# Side-chain chemistry at a nanobody interface with a bacterial GST-domain protein

The target, a bacterial GST N-terminal domain-containing protein, is represented by this sequence: MSSNSPKLALYYFDACPYCQRVLAQVAELKVEVELCNTFITQEHAAKLYRDTGRTTVPCLYIDNKPMHESKDIIKWLNANVEQLTKIS

The starting binder is a nanobody (VHH), numbered sequentially along its chain: QVQLVESGGGLVQTGGSLRLSCAASGRTSIYYDIGWFRQAPGKEREFVSSIIILIDKPFYANSVKGRFTISRDNAKNTVYLQMNSLKAEDTAVYYCAAGDPNDKIDEDGGNVDYWGQGTQVTVSS

Predicted structure:
């Protein structure tokens, strides 16, 4: 399969309410997303800080480019769902 | 809910040292960034120091750099402010602050969710 689909990684931690909104939408759309927990793995928080100057979550990396704000992330996912890789 | 309990305030001579503690408790307290603010009589509350918990990154007001050190003990969910070379102008009520777990604590305190009751630090000559 040609990999024209963007590679997705979501930076989050479990107690974050905005992260839970994005996780719920990812589950609803059944989109394949790498999950990077910033509380469990300090390296994820460190990377987010290096790239963006803050540890703010949720942050969706789309082909290694960070996108903040749960509302914008959900809007992007909904708008692009047809071309995203699905898990089932 | 997050609760913050400060301790370690008191009377100290100019040039002396004091260590403040901020013990955080509550179900989600381990996620919050912690900071210190102070307020002297007749003055506005001002930023002293903060730490981004997830990466252990400290920040300091220019007036305290080199003299104060913020640190934390992960096992006790406690943040410390070590204050060395104290001056009369450090006299104030010191407040512990817990900030939105998503962001660095702003120097104006606008994104602080929880405040402690404060502890008095008095520096005498």
């Amino acid at each position: 399969m040609s990999s024209n689909s963007p590679k997705l990684a979501l930076y989050y931690f479990d107690a974050c309410p905005y992260c839970q909104r994005v996780l719920a939408q990812v589950a609803e759309l059944k989109v394949e997303v790498e999950l990077c927990n910033t509380f469990i793995t300090q390296e994820h928080a460190a990377k987010l800080y290096r790239d963006t100057g803050r540890t703010t979550v949720p942050c969706l990396y789309i082909d290694n480019k960070p996108m903040h704000e749960s509302k914008d992330i959900i809007k992007w996912l909904n708008a692009n769902v047809e071309q995203l890789t699905k898990i089932s | 809910q997050v609760q913050l309990v400060e301790s370690g305030g008191g009377l100290v001579q100019t040039g002396g040292s004091l260590r403040l503690s901020c013990a955080a408790s509550g179900r989600t307290s381990i996620y919050y960034d912690i900071g210190w603010f102070r307020q002297a009589p007749g003055k506005e509350r001002e930023f002293v120091s903060s730490i981004i918990i997830l990466i252990d990154k400290p920040f300091y007001a220019n007036s305290v750099k080199g003299r104060f050190t913020i640190s934390r003990d992960n096992a006790k969910n406690t943040v410390y402010l070590q204050m060395n070379s104290l001056k009369a102008e450090d006299t104030a009520v010191y407040y512990c602050a817990a900030g939105d777990p998503n962001d660095k604590i702003d120097e104006d305190g606008g994104n602080v969710d929880y405040w402690g009751q404060g502890t008095q630090v008095t520096v005498s000559s």

The target site combines a helical face (Gln42, Ala45, Ala46, Tyr49) with loops bearing Phe13, Ala15, Phe39, Thr55, Thr56 and Val57. From the binder, CDR1 approaches the phenylalanines, CDR2 lies along the helix, and CDR3 reaches Phe13, Thr56 and Val57. All structures and binding effects described here are computed predictions, not measurements.

Every mutation is in the binder. Each candidate is built from and compared with the running best, initially the starting design.

## 1. Ile53→Trp

With Ile53→Trp in CDR2, the candidate ranks worse and is set aside. The isoleucine has no persistent target contact, and the tryptophan variant cannot be placed reliably. Lost contacts therefore offer no explanation, though the bulky indole may crowd the loop.

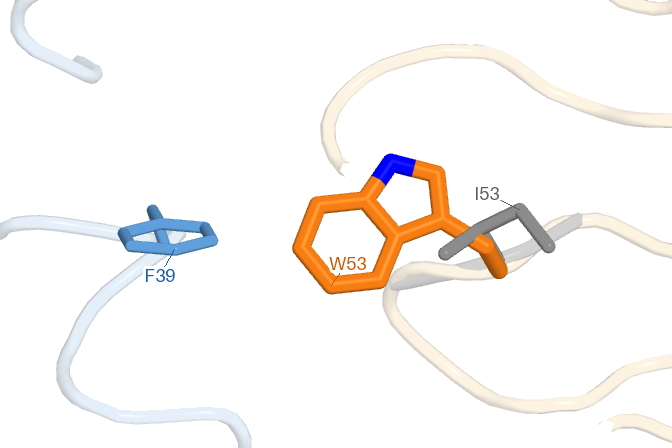
Binder Ile53→Trp near target Phe39, with the old side chain gray, the new one orange and target residues blue. Dashes in these pictures mark polar contacts in a single prediction; the discussion ignores those that don't recur across predictions.

## 2. Lys57→Leu

Lys57→Leu in CDR2 is predicted to be harmless, but brings no gain and is not kept. The lysine rests against target Tyr49, plausibly through its aliphatic stem. Leucine might offer a similar surface, although its binding geometry is uncertain.

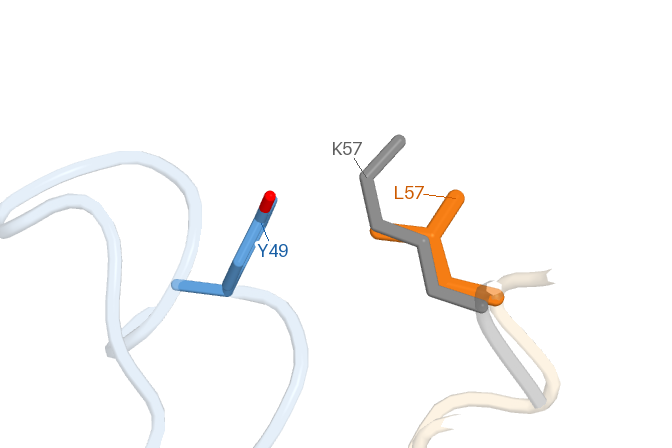
Binder Lys57→Leu beside target Tyr49.

## 3. Leu54→Gly and Ile55→Leu

The modelled interface deteriorates when Leu54→Gly accompanies Ile55→Leu in CDR2, and both are dropped. Binder Leu54 contacts target Phe39 and Ala45, and its backbone hydrogen-bonds to Gln42. Binder Ile55 covers target Ala45, Ala46, Tyr49 and Thr55. No dependable pose emerges for the variant. Glycine removes a hydrophobic side chain and leucine shifts a branch point, so either could disturb the fit.

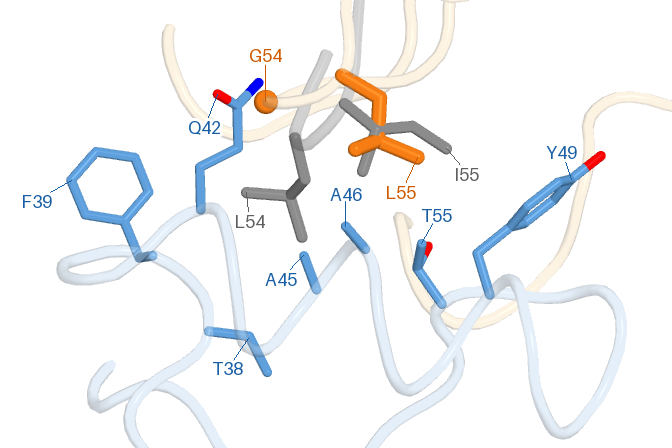
Binder Leu54→Gly and Ile55→Leu, laid onto the earlier pose, with target Phe39, Ala45, Tyr49 and Thr55.

## 4. Tyr31→Leu

Tyr31→Leu in CDR1 ranks worse and is discarded. The tyrosine spans target Phe13, Ala15 and Phe39, whereas the leucine variant has no well-defined placement. Hydrophobicity alone seems insufficient here, perhaps because a broad, flat ring better matches the two phenylalanines.

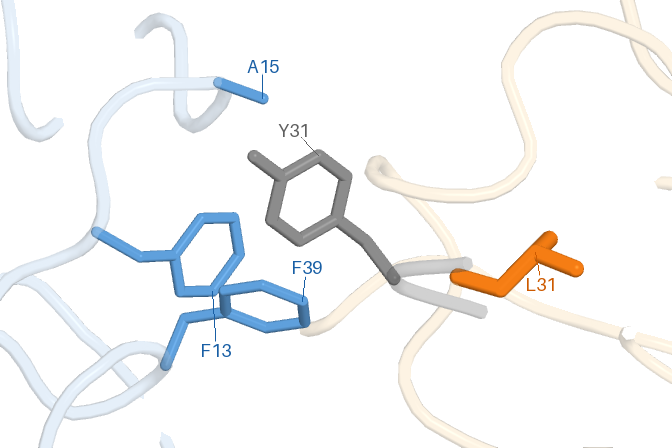
Binder Tyr31→Leu, laid onto the earlier pose, with target Phe13, Ala15 and Phe39.

## 5. Ile30→Val, Leu54→Pro and Asp56→Glu

Together, Ile30→Val, Leu54→Pro and Asp56→Glu are predicted to be harmful, leaving the running best unchanged. Binder Ile30 in CDR1 and Leu54 both lean on target Phe39, while binder Asp56 in CDR2 only grazes Gln42. The variant's pose is unresolved. Shortening both hydrophobic side chains could uncover Phe39, and proline also constrains the backbone, but these effects cannot be separated.

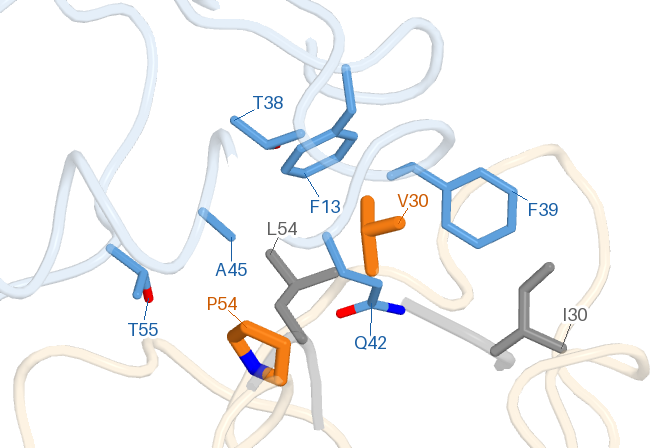
Binder Leu54→Pro and Ile30→Val with target Phe13, Phe39, Gln42 and Ala45.

## 6. Leu54→His

The single mutation Leu54→His ranks worse and is not retained. Leucine's contacts with target Phe39 and Ala45 give way to an uncertain pose. A polar, rigid imidazole is probably a poor substitute against these nonpolar surfaces.

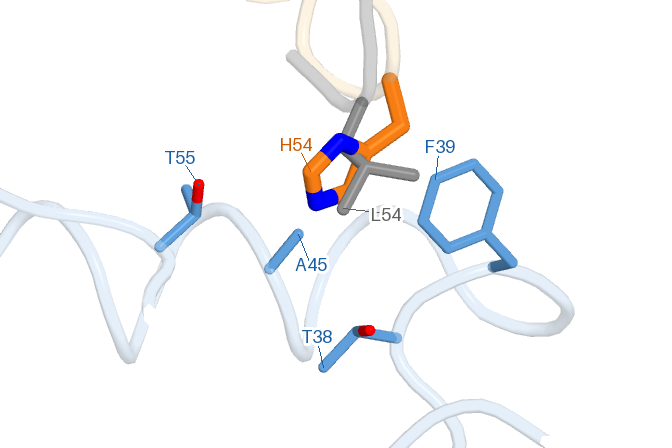
Binder Leu54→His among target Thr38, Phe39, Ala45 and Thr55.

## 7. Asn102→Ile

With Asn102→Ile in CDR3, the modelled interface deteriorates, so asparagine stays. It lies against target Thr56 and Val57, hydrogen-bonding to Thr56 through its own backbone and to the backbone of Val57 through its side chain. The variant yields no trustworthy pose. Isoleucine cannot form the side-chain bond, which may leave a target backbone group without a partner.

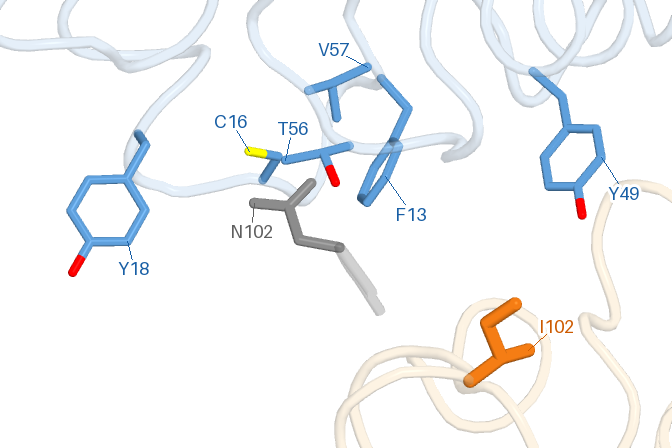
Binder Asn102→Ile, laid onto the earlier pose, with target Phe13, Cys16, Thr56 and Val57.

## 8. Asp33→Asn and Lys104→Glu

The candidate carrying Asp33→Asn in CDR1 and Lys104→Glu in CDR3 ranks better and becomes the running best. Neither original residue engages the target consistently. Asn33 does not either, and Glu104 only brushes target Tyr49 and Gly53. Meanwhile, binder Leu54 gains target Thr38 but loses Ala45 and its backbone bond to Gln42. These contacts do not explain the gain. Altered charge or loop conformation might, but neither mutation can be credited alone.

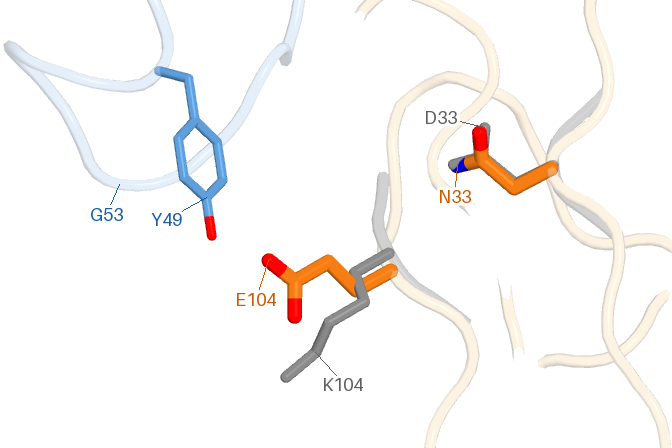
Binder Lys104→Glu and Asp33→Asn, shown with target Tyr49 and Gly53.

## 9. Asp56→Thr and Glu104→Tyr

Combining Asp56→Thr with Glu104→Tyr is predicted to be harmful, and neither is carried forward. In the running best, binder Asp56 now hydrogen-bonds to target Gln42, while Glu104 skims target Tyr49 and Gly53. The variant cannot be positioned with confidence. Threonine may miss the bond, tyrosine may be too bulky, or the loss of negative charge may matter.

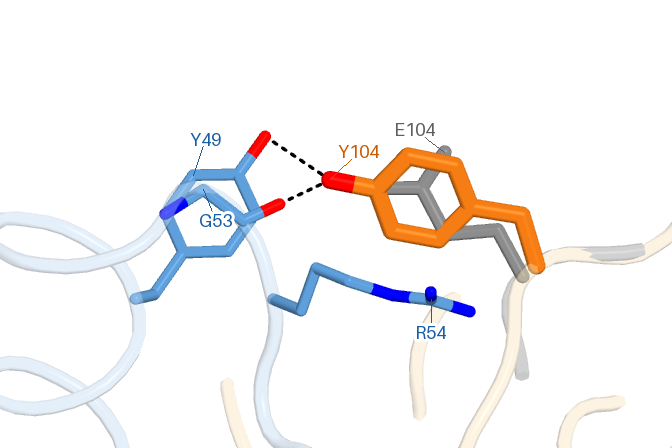
Binder Glu104→Tyr near target Tyr49, Gly53 and Arg54.

## 10. Pro101→Ile

Pro101→Ile in CDR3 ranks far better, making this candidate the running best. Proline touches only target Phe13, whereas isoleucine reaches both Phe13 and Phe39. Binder Leu54 also recovers its contact with target Ala45. A branched hydrocarbon side chain appears to fill the space by the two rings more fully, and releasing proline's backbone constraint may contribute.

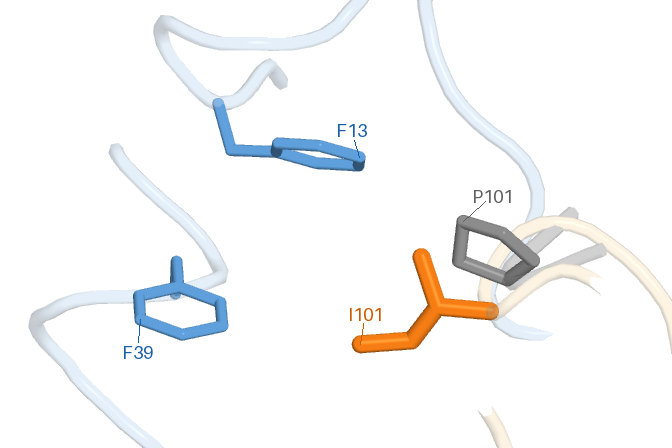
Binder Pro101→Ile against target Phe13 and Phe39.

## 11. Tyr31→Asn

The modelled interface deteriorates sharply with Tyr31→Asn, which is rejected. Tyrosine still covers target Phe13, Ala15 and Phe39 in the running best, but the variant has no credible pose. Small, polar asparagine differs greatly from leucine, yet both fare poorly, suggesting that the missing ring is the common cause.

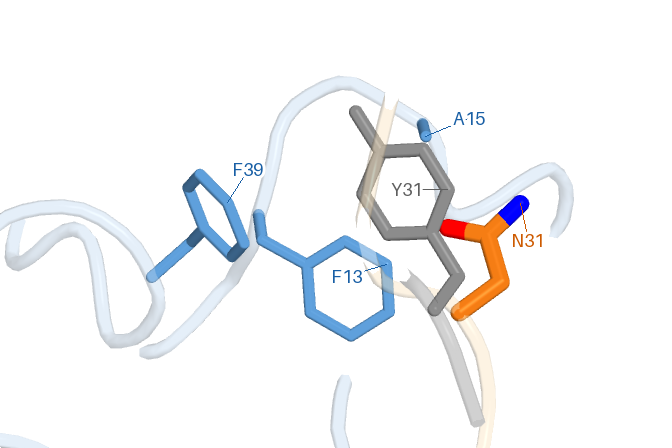
Binder Tyr31→Asn with target Phe13, Ala15 and Phe39.

## 12. Ile101→Val

Ile101→Val leaves the ranking about the same, so the running best keeps isoleucine. Valine maintains contact with target Phe13 and Phe39, although binder Ile30 loses its hold on Phe39. The β-branched shape shared by the two side chains seems sufficient without isoleucine's extra carbon.

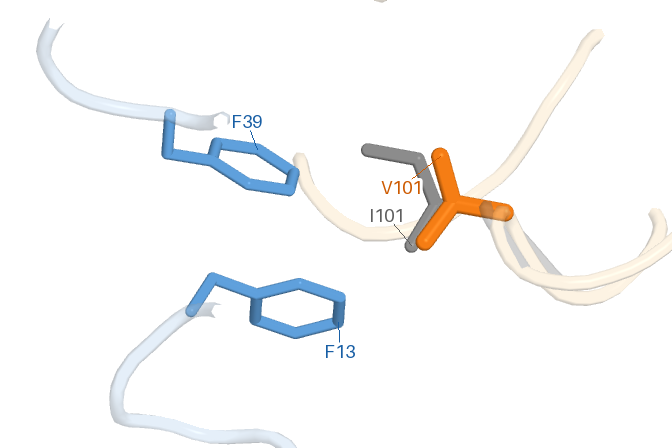
Binder Ile101→Val against target Phe13 and Phe39.

## 13. Ile55→Val, Ile101→Val and Asp106→Lys

The modelled interface improves with Ile55→Val, Ile101→Val and Asp106→Lys, and all three enter the running best. Binder Val55 keeps target Ala45, Tyr49 and Thr55 but gives up Ala46, while binder Leu54 gains target Thr55. Val101 retains both phenylalanines, and binder Ile30 again draws back from Phe39. Position 106 in CDR3 makes no lasting contact before or after.

Because Ile101→Val alone is neutral, the gain probably involves the other mutations. A smaller side chain at binder position 55 may let CDR2 settle more closely, but the charge reversal at 106 could also contribute.

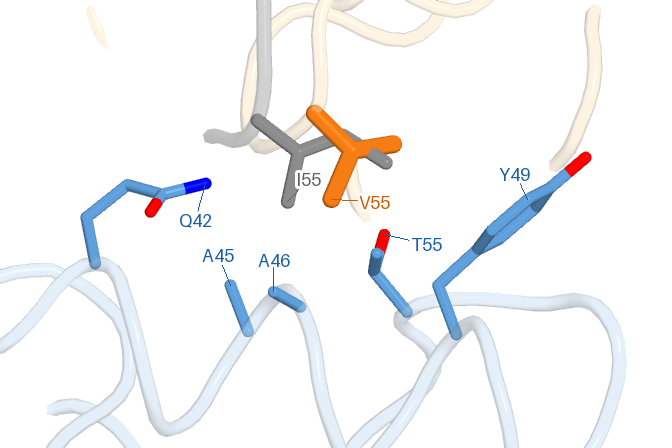
Binder Ile55→Val among target Gln42, Ala45, Ala46, Tyr49 and Thr55.

## 14. Tyr31→Ile, Leu54→Val and Lys57→Gln

A candidate with Tyr31→Ile, Leu54→Val and Lys57→Gln ranks far worse and is abandoned. It alters binder Tyr31 over the phenylalanines, Leu54 against target Thr38, Phe39 and Thr55, and Lys57 against target Tyr49. No reliable pose results. Earlier losses at positions 31 and 54 make those mutations the likelier causes, without isolating either.

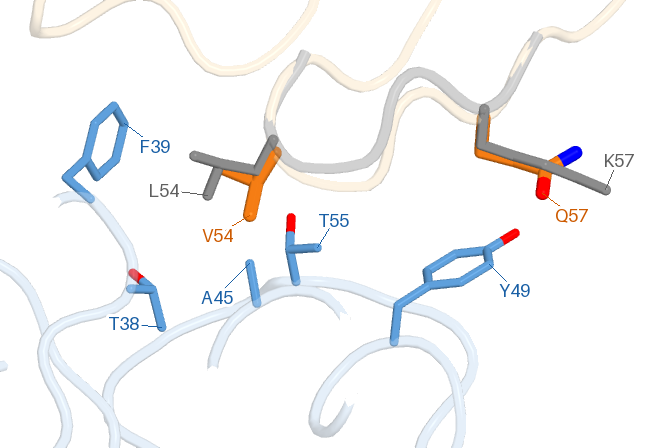
Binder Leu54→Val and Lys57→Gln, laid onto the earlier pose, with target Thr38, Phe39, Tyr49 and Thr55.

## 15. Tyr31→Met and Ile52→Trp

Tyr31→Met with Ile52→Trp is predicted to be very harmful, and the running best stands. Binder Tyr31 spans target Phe13, Ala15 and Phe39, whereas Ile52 in CDR2 now meets target Tyr49 and Thr55 only lightly. The variant's placement is doubtful. Flexible methionine may fail to replace the ring, and tryptophan may add crowding.

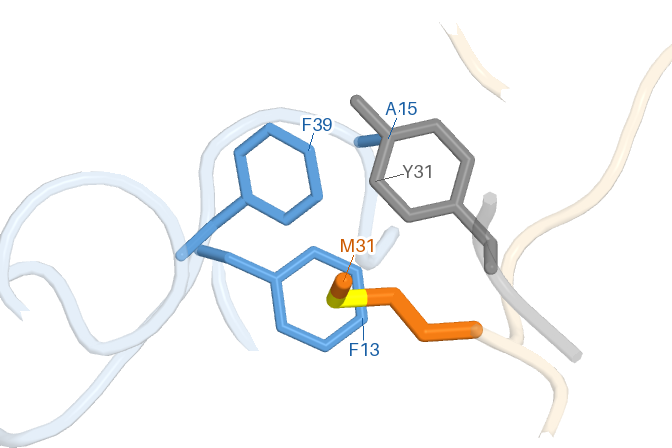
Binder Tyr31→Met with target Phe13, Ala15 and Phe39.

## 16. Ile30→Phe, Asn102→Ile and Glu104→Gln

With Ile30→Phe, Asn102→Ile and Glu104→Gln, the candidate ranks far worse and is not adopted. Binder Ile30 and Glu104 make only marginal contact with target Phe39 and Gly53, respectively, while Asn102 hydrogen-bonds to target Thr56 and Val57. The variant settles into no convincing pose. Losing the asparagine is a plausible cause, given candidate 7, though the added ring and removed charge may contribute.

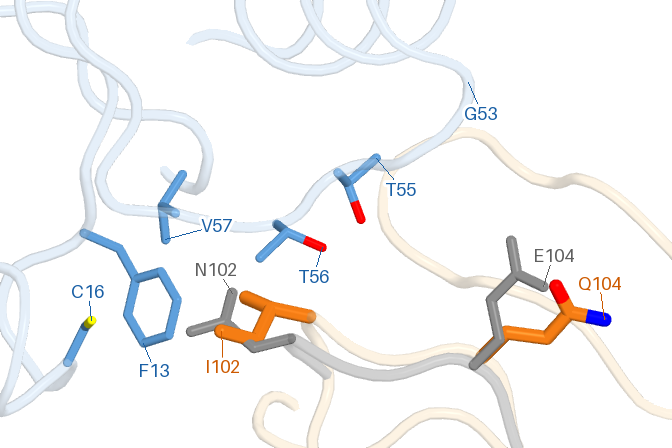
Binder Asn102→Ile and Glu104→Gln, laid onto the earlier pose, with target Gly53, Thr55, Thr56 and Val57.

## The resulting design

Candidate 13 is the best overall. It ranks far better than the starting design and has a confidently predicted interface, with the net mutations Asp33→Asn, Ile55→Val, Pro101→Val, Lys104→Glu and Asp106→Lys.

Its sequence is: QVQLVESGGGLVQTGGSLRLSCAASGRTSIYYNIGWFRQAPGKEREFVSSIIILVDKPFYANSVKGRFTISRDNAKNTVYLQMNSLKAEDTAVYYCAAGDVNDEIKEDGGNVDYWGQGTQVTVSS

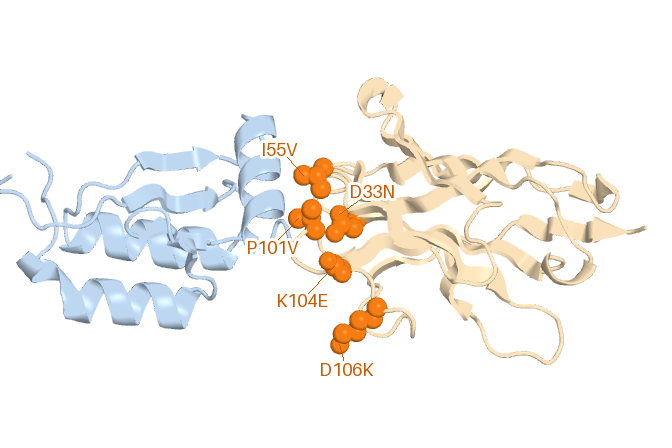
The whole final complex, with the target pale blue, the binder pale orange and side chains that differ from the start as orange spheres.

## What the target asks of a binder

The predictions favor close hydrophobic coverage of target Phe13 and Phe39. Tyrosine at binder position 31 and isoleucine or valine at 101 supply it, with Ile53 also meeting Phe39 in the final design.

In CDR2, they favor leucine at 54 against target Thr38, Phe39 and Thr55, and a compact branched residue at 55 against target Ala45, Tyr49 and Thr55. Binder Lys57 also contacts Tyr49, though leucine appears tolerated there. The preferred polar anchor is binder Asn102, hydrogen-bonded to target Thr56 and Val57. Binder Asn33, Glu104 and Lys106 accompany predicted gains, but their individual roles are unresolved.

The predictions disfavor removing the ring at binder position 31, replacing Leu54, putting isoleucine in place of Asn102, returning to proline at 101, and introducing tryptophan at 53 or, less certainly, at 52.